# Designing a minibinder for a YbeD family protein

The target is a YbeD family protein from Aliamphritea: MSEQEAPKIEFPCADYPVKILGRSAPDYKEFVLDVVRKYDPALDVSKVVEQPSKKGNFTAIRIKMTAASAEALEAMHKEFMASGRVQMVM

The starting design is a 74-residue minibinder: SSRAFRYIGFLLQRARLNPTRESYREARASLERAARRLPDGSEALRAAARILERHENSPGNFERVVDEVSALFQ

The two are predicted to dock like this:
């Protein structure tokens, strides 16, 4: 599949990448994982990457999840944003 | 502006789900419309739109967009 285009995502989608960016805090990773597990209880934690920003003010948690549907992704996105702890979900 | 960032994330996710030139252009147009309506955060919305424009001819590697948007946060 070329970089020009890729197939439309079909659900359920294994190994769906999500990046959850928020202000750095000691419990940030565990907070993120607690939310993700509601939407993917079998989340593979060995694929979780924690990545602080250049100046350290923000931390991204990158995951690979089984995404059940577009609606589930939207619900998870809304839960993260409603927490007040997450700056952006991508 | 948390509303601006929520909108950026949502529109990027929609482009990721169907990664075509047209989807990038639609997401860019939506970001530009939101920038006119949300003065707090309009700079971030326009930056995201510009990133999508930069990559619209190679939409299959969406992770480049995610990386460039992430770099807006220090």
């Amino acid at each position: 599949m070329s970089e020009q285009e890729a197939p439309k995502i079909e659900f359920p989608c294994a190994d769906y990448p999500v990046k959850i960016l928020g202000r750095s805090a000691p419990d940030y990773k565990e907070f993120v994982l607690d939310v993700v597990r509601k939407y993917d209880p079998a989340l593979d934690v060995s694929k979780v990457v924690e990545q602080p920003s250049k100046k350290g003010n923000f931390t991204a948690i990158r995951i690979k999840m089984t995404a059940a549907s577009a609606e589930a992704l939207e619900a998870m996105h809304k839960e993260f944003m409603a927490s007040g702890r997450v700056q952006m979900v991508m | 502006s948390s509303r601006a960032f929520r909108y950026i994330g949502f529109l990027l996710q929609r482009a990721r789900l169907n990664p075509t030139r047209e989807s990038y252009r639609e997401a860019r147009a939506s970001l530009e419309r939101a920038a006119r309506r949300l003065p707090d955060g309009s700079e971030a919305l326009r930056a995201a739109a510009r990133i999508l424009e930069r990559h619209e001819n190679s939409p299959g590697n969406f992770e480049r967009v995610v990386d460039e948007v992430s770099a807006l946060f220090q």

The site combines the face of a target sheet (including Lys19, Leu21, Phe58, Met88 and Met90), a neighbouring helix (Leu73, His77, Met81), the N-terminal stretch from Glu3 to Phe11, and a loop around Lys55. The binder meets it with helices 1 and 4, its loops around positions 19 and 60, and its tail.

Every structure and every verdict on binding here comes from computation, not experiment. Each trial mutates the template, meaning the best binder so far, and is compared with it.

## The binder's tail and outer contacts

What follows from changing the binder's last residue, glutamine 74, to aspartate?

Predicted affinity is lower. Gln74 lies against target Lys55, and its backbone hydrogen-bonds to Ser53 and Lys55. Aspartate touches Ser53 and bonds to the backbone of Lys54 instead. Despite the nearby lysines, the shorter, acidic residue seems to seat the tail less well.

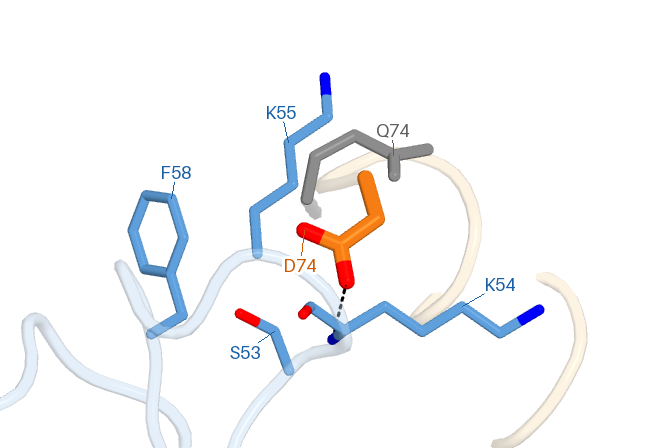
Glutamine 74 to aspartate beside target Ser53, Lys54, Lys55 and Phe58, with the old side chain gray, the new one orange and target residues blue. Here and below, any dashes link polar atoms that lie close in one sampled model; some don't hold up in repeat predictions, and the text doesn't count them.

How does the binder fare with asparagine 57 to isoleucine, proline 59 to serine and valine 66 to isoleucine?

The predicted loss is large. Ile66 keeps valine's contacts with target Lys19 and Met90, but Ser59 gives up proline's hold on target Gln4 and Glu5, and Ile57 finds no partner. Binder Leu17 also leaves target Ile9. A more flexible loop may contribute, though no mutation is isolated.

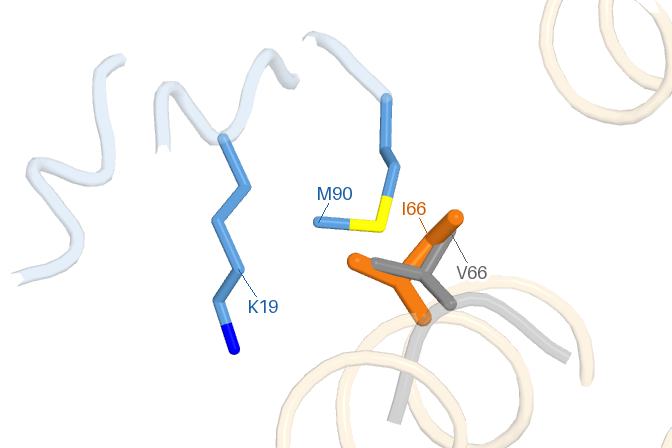
Valine 66 to isoleucine beside target Lys19 and Met90.

## Helix 1 and its neighbours

What about leucine 12 to alanine, glutamine 13 to histidine and glutamine 74 to valine?

This is a much poorer predicted binder. Ala12 still touches target Met90, His13 meets target Leu73, and Val74 preserves the tail's backbone bonds. Elsewhere, binder Phe5 loses target Met88 and binder Leu17 loses target Ile9, suggesting that helix 1 sits less snugly.

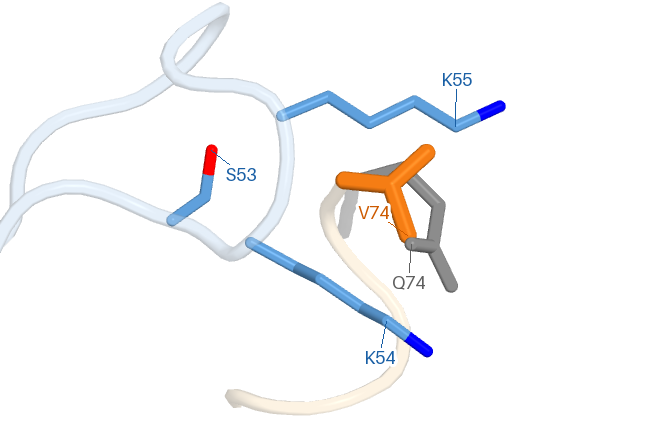
Glutamine 74 to valine beside target Ser53, Lys54 and Lys55.

What happens with glycine 9 to proline, threonine 20 to asparagine and glycine 60 to tyrosine?

Predicted affinity falls sharply. Pro9 reaches target Met88 and Val89, but proline tends to distort a helix, and binder Phe5 and Leu12 lose contacts on that strand. Asn20 gives up target Glu5. Tyr60 lies along target Glu3 to Ala6 without glycine's backbone bonds. Any of these could contribute.

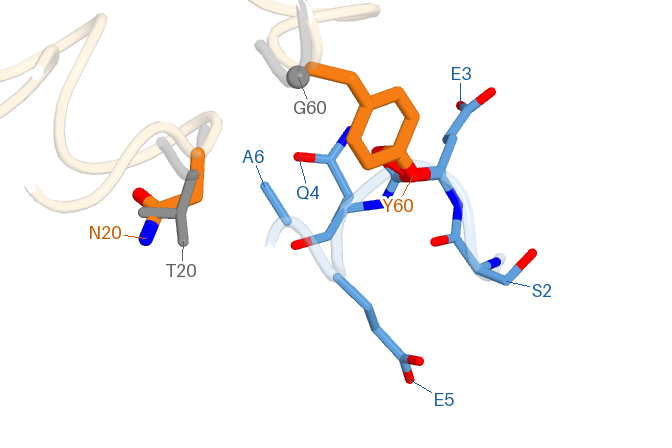
Glycine 60 to tyrosine and threonine 20 to asparagine, with target Ser2 through Ala6.

How do phenylalanine 10 to histidine, arginine 16 to tyrosine and leucine 17 to phenylalanine perform together?

They bring a large predicted loss. Binder Arg16 had rested on target Tyr16 and bonded to the Met90 backbone, while Leu17 held target Ile9 and Tyr16. The replacement at 16 only grazes the target, and neither Phe17 nor His10 keeps a steady contact. This end of helix 1 appears to disengage.

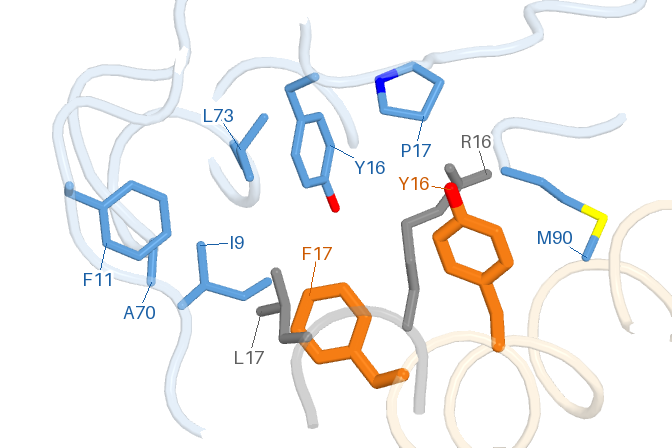
Leucine 17 to phenylalanine and arginine 16 to tyrosine near target Ile9, Phe11, Tyr16 and Met90.

What comes of isoleucine 8 to tyrosine, glutamine 13 to alanine and phenylalanine 73 to valine?

Predicted binding is far weaker. The complex cannot be placed reliably, so there are no new contacts to read. In the template, Ile8 touches target Met88, and Phe73 spans target Leu21, Phe58, Gln87 and Met88. Disturbing both sides of this largely hydrophobic cluster is a plausible cause.

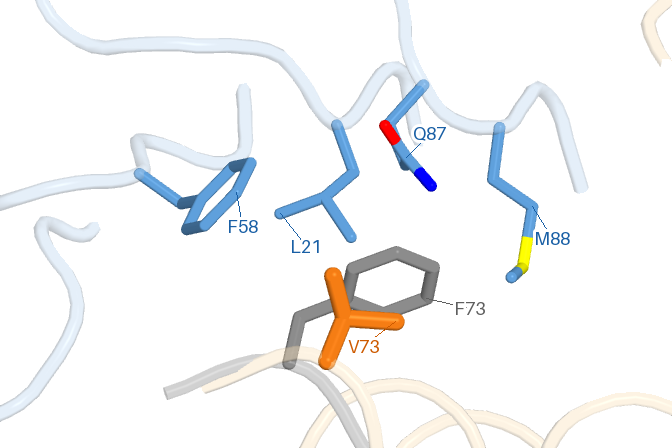
Phenylalanine 73 to valine with target Leu21, Phe58, Gln87 and Met88.

What is the effect of phenylalanine 5 to methionine alone?

The result is a poorer predicted binder. Methionine still meets target Gln87 and Met88, but binder Val66, Val69 and Phe73 lose contact with target Lys19, Met88 and Phe58, respectively. The rigid ring probably supports neighbouring side chains in a way that flexible methionine cannot.

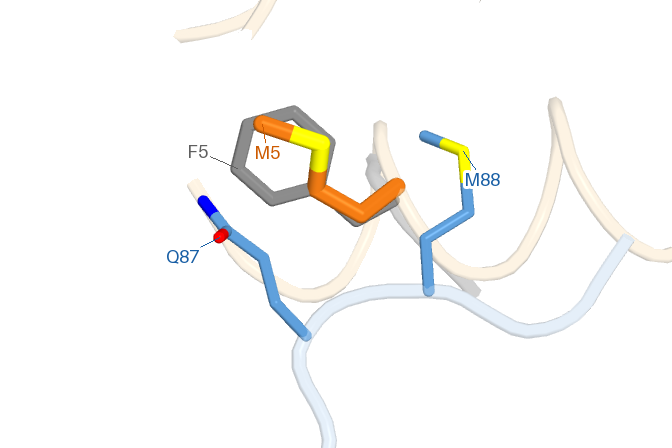
Phenylalanine 5 to methionine beside target Gln87 and Met88.

And leucine 17 to arginine, at the end of helix 1?

Predicted affinity is higher, and this design becomes the template. Arginine keeps the backbone bond to target Ile9 and the contact with Tyr16, while its side chain trades Ile9 for Phe11. Its long stem and charged tip may suit this aromatic edge. Farther away, binder Gln74 adds backbone bonds to target Gly56 and Asn57.

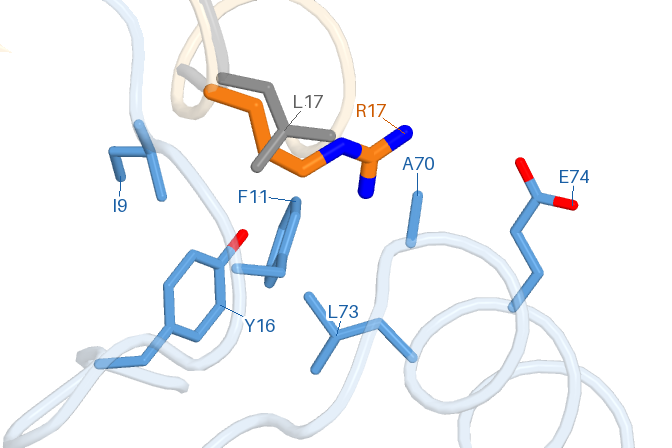
Leucine 17 to arginine near target Ile9, Phe11, Tyr16 and Glu74.

## The loop facing the target's N-terminus

With Arg17 in place, what do serine 30 to glutamate, asparagine 57 to glycine and glycine 60 to arginine do?

They give a predicted loss. Neither Glu30 nor Gly57 holds the target. Arg60 bonds to the backbone of target Glu3 and touches Ala6, but glycine's backbone pairing with Glu3 and Gln4 disappears, as does binder Pro59's contact with Gln4.

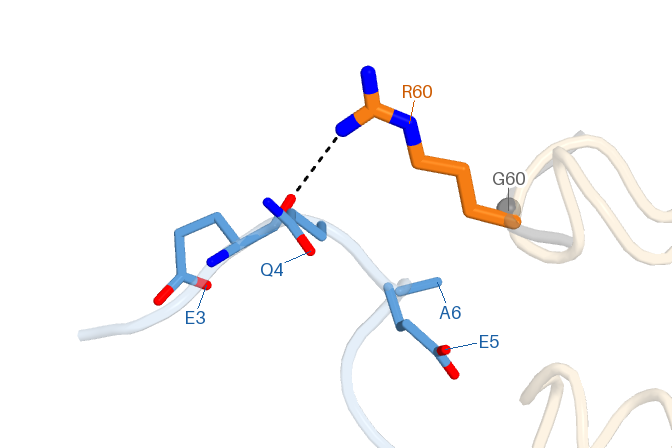
Glycine 60 to arginine, from the triple mutant, beside target Glu3 through Ala6.

How does glycine 60 to arginine fare by itself?

Predicted affinity is lower, so this mutation suffices for a loss. Arginine lies along target Glu3, Gln4 and Glu5 and bonds to the Glu3 backbone, yet the backbone-to-backbone pairing is gone. Tyrosine removed it too, suggesting that glycine's lack of a side chain lets the chains approach closely.

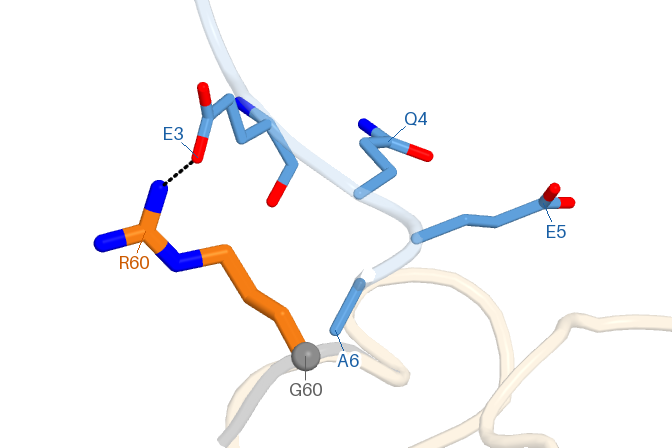
Glycine 60 to arginine alone, beside target Glu3 through Ala6.

## Helix 1 and the tail

What results from phenylalanine 5 to leucine, glutamine 13 to methionine and phenylalanine 73 to valine?

The combination is a poorer predicted binder. Leu5 keeps target Gln87 and Met88, and Met13 moves from target Met90 to Leu73 and His77. Val73, however, retains only target Leu21, and binder Gln74 lets go of target Lys55 and Gly56. The smaller side chains may leave the tail unsupported.

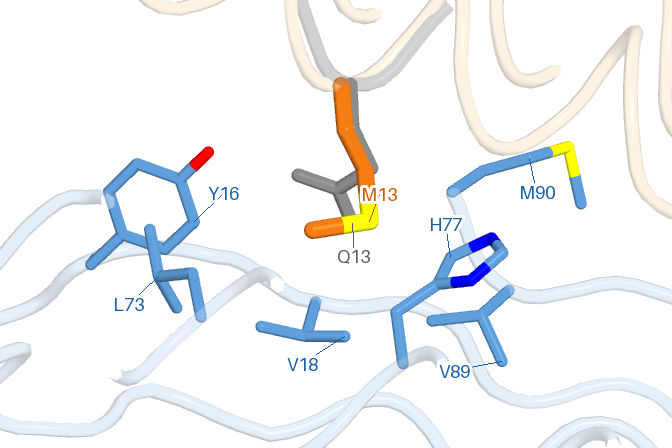
Glutamine 13 to methionine near target Tyr16, Leu73, His77 and Met90.

How about phenylalanine 10 to asparagine, asparagine 18 to isoleucine and proline 59 to leucine?

Predicted affinity drops steeply. Asn10 gains a hydrogen bond to target His77, but Ile18 loses target Lys8 and Leu59 loses target Gln4 and Glu5. Binder Arg17, Pro19 and Thr20 also shed contacts with that N-terminal stretch, whose release probably outweighs the new bond.

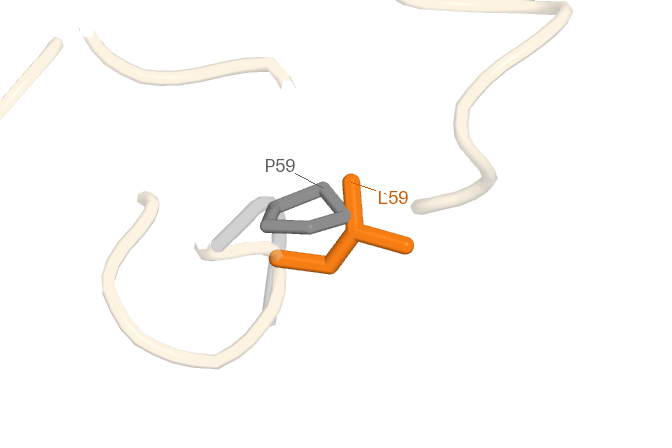
Proline 59 to leucine, with the old binder laid onto the new pose and no target residue close enough to draw.

What do glutamine 13 to leucine, arginine 17 to phenylalanine and phenylalanine 73 to histidine produce?

A large predicted loss follows. Leu13 shifts from target Met90 to Glu74, and Phe17 exchanges target Tyr16 for Ala70 and Leu73. His73 hydrogen-bonds to target Gln87 but loses Met88, as does binder Ile8. Contacts gained on the target helix apparently fail to offset those lost on the sheet.

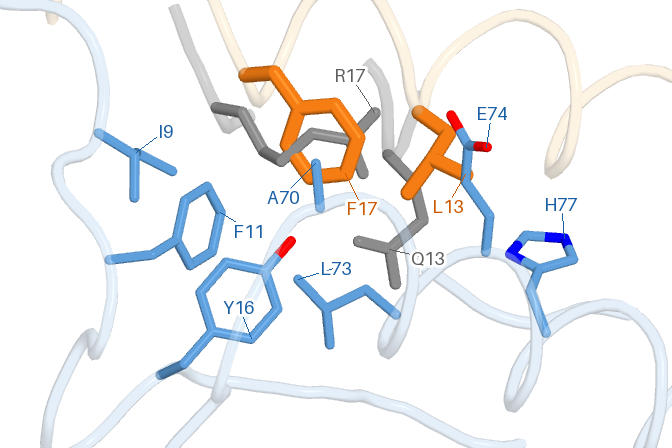
Arginine 17 to phenylalanine and glutamine 13 to leucine near target Phe11, Tyr16, Ala70, Leu73 and Glu74.

What happens with glutamine 74 to tryptophan?

Predicted binding weakens. The large ring settles against target Leu21, Ser53 and Phe58, but the backbone bonds to Ser53, Lys55, Gly56 and Asn57 vanish. Binder Asp67 also loses its salt bridge to target Lys19. As with aspartate, the new contacts seem to cost the tail its backbone alignment.

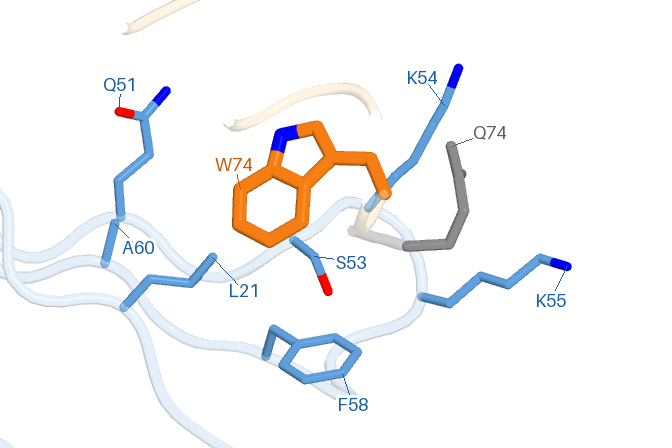
Glutamine 74 to tryptophan near target Leu21, Ser53, Lys55 and Phe58.

How does the template respond to serine 2 to arginine, phenylalanine 10 to leucine and glutamine 13 to methionine?

This is a better predicted binder, and all three mutations carry forward. Arg2 bonds to the backbone of target Met81, which serine did not reach. Leu10 rests on target His77, which phenylalanine only brushed, and Met13 leaves target Met90 for Leu73. Helix 1 seems to fit the target helix better, but the credit cannot be divided, and Met13 also appeared in a losing combination.

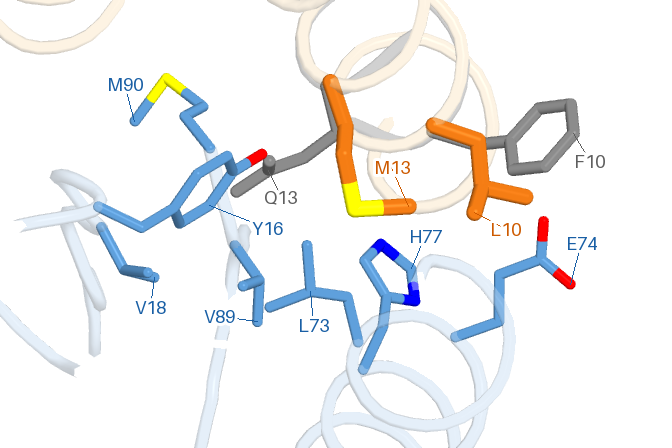
Glutamine 13 to methionine and phenylalanine 10 to leucine near target Leu73, Glu74, His77 and Met90.

## Helices 4 and 1 across the site

On this template, what does glutamate 63 to alanine do?

It gives a predicted loss. Glu63, in helix 4, leans on target Pro17, which alanine is too short to reach. Binder Arg16 also loses target Ile9. Even a charged side chain can evidently supply useful packing, probably through its carbon stem.

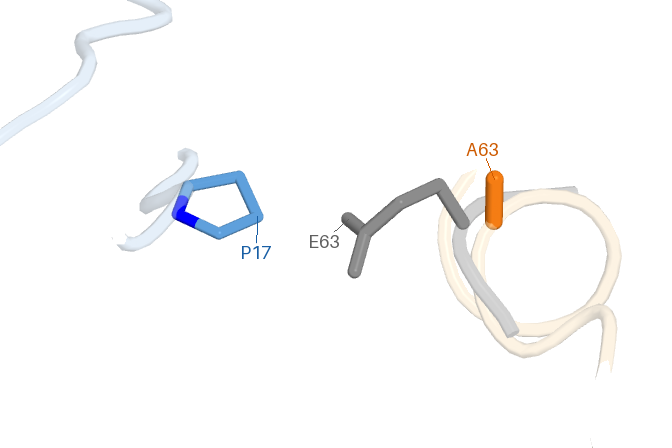
Glutamate 63 to alanine beside target Pro17.

What about phenylalanine 5 to leucine by itself?

Predicted affinity is lower. Leucine retains target Gln87 and Met88, yet binder Val69 loses Met88 and binder Phe73 loses target Leu21 and Phe58. This echoes methionine, supporting the inference that the ring at position 5 braces the surrounding cluster.

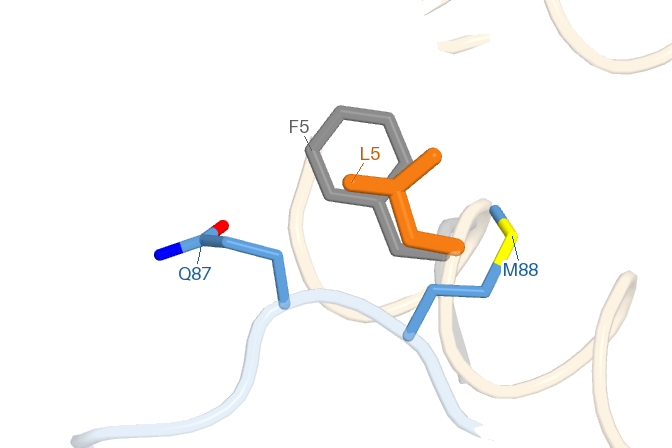
Phenylalanine 5 to leucine beside target Gln87 and Met88.

What follows from asparagine 18 to tyrosine, glutamate 63 to alanine and aspartate 67 to proline?

The design is a far poorer predicted binder. Tyr18 keeps target Lys8, but Ala63 again misses target Pro17, and Pro67 forfeits the salt bridge to target Lys19. Binder Ser70 leaves Lys19 too. Proline may distort helix 4, adding to the known cost of Ala63.

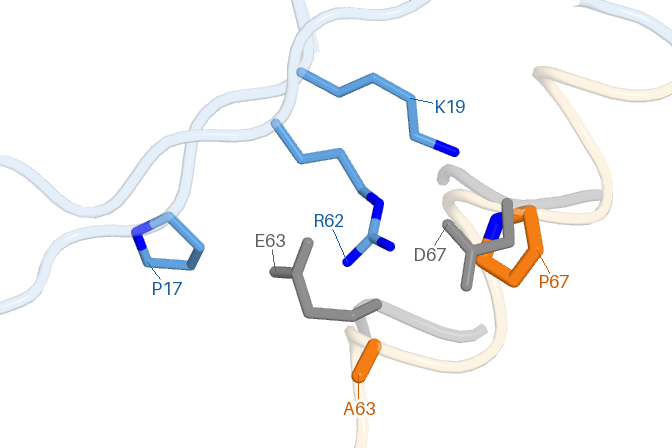
Aspartate 67 to proline and glutamate 63 to alanine with target Pro17, Lys19 and Arg62.

And methionine 13 to glutamate?

The outcome is a predicted loss. Glutamate still touches target Leu73 and adds a hydrogen bond to target Tyr16, while binder Arg16 loses its own bond to that tyrosine and its contact with target Ile9. Glutamate may compete with the arginine, and its charge may sit poorly beside Leu73.

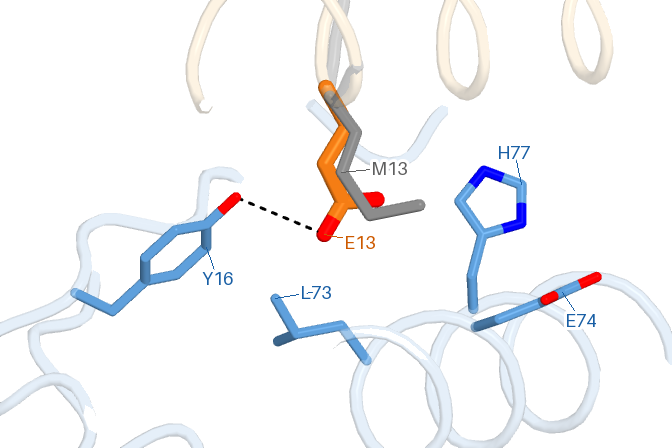
Methionine 13 to glutamate with target Tyr16, Leu73, Glu74 and His77.

## What this target wants

The best design overall is: SRRAFRYIGLLLMRARRNPTRESYREARASLERAARRLPDGSEALRAAARILERHENSPGNFERVVDEVSALFQ

It carries serine 2 to arginine, phenylalanine 10 to leucine, glutamine 13 to methionine and leucine 17 to arginine. Its predicted affinity is far higher than the starting design's, and its interface is modelled with confidence.

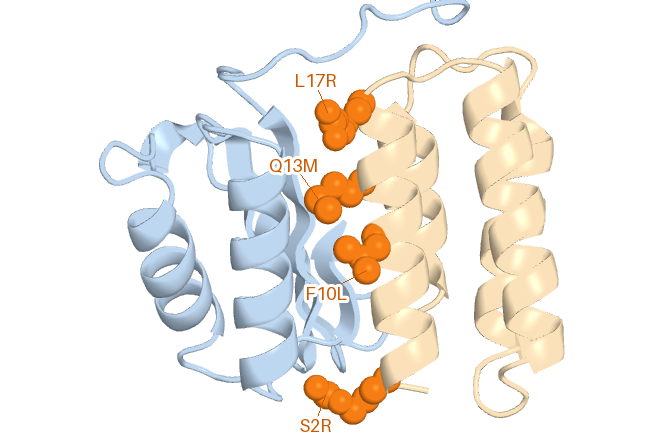
The final complex, with the target pale blue, the binder pale orange and side chains that differ from the start as orange spheres.

The predictions favor a hydrophobic centre over target Leu21, Phe58, Met88 and Met90, formed by binder Phe5, Ile8, Leu12, Val66, Val69 and Phe73. The evidence for an aromatic ring is direct at position 5 and comes only from combinations at 73.

Along helix 1, they favor arginine at 16 and 17, facing target Ile9, Phe11 and Tyr16. Binder Arg2, Leu10 and Met13 work as a set, offering a long hydrogen-bond donor to the target Met81 backbone and nonpolar side chains to His77 and Leu73.

At the edges, they favor binder Pro59 and Gly60 against the target's N-terminus, Glu63 on target Pro17, Asp67 paired with target Lys19, and Gln74 with its backbone bonded to the target's Lys55 loop. They disfavor bulk at binder position 60, glutamate at 13, aspartate or tryptophan at 74 and, less certainly, proline within the helices. Above all, they discourage new side-chain contacts that displace backbone hydrogen bonds or loosen the hydrophobic centre.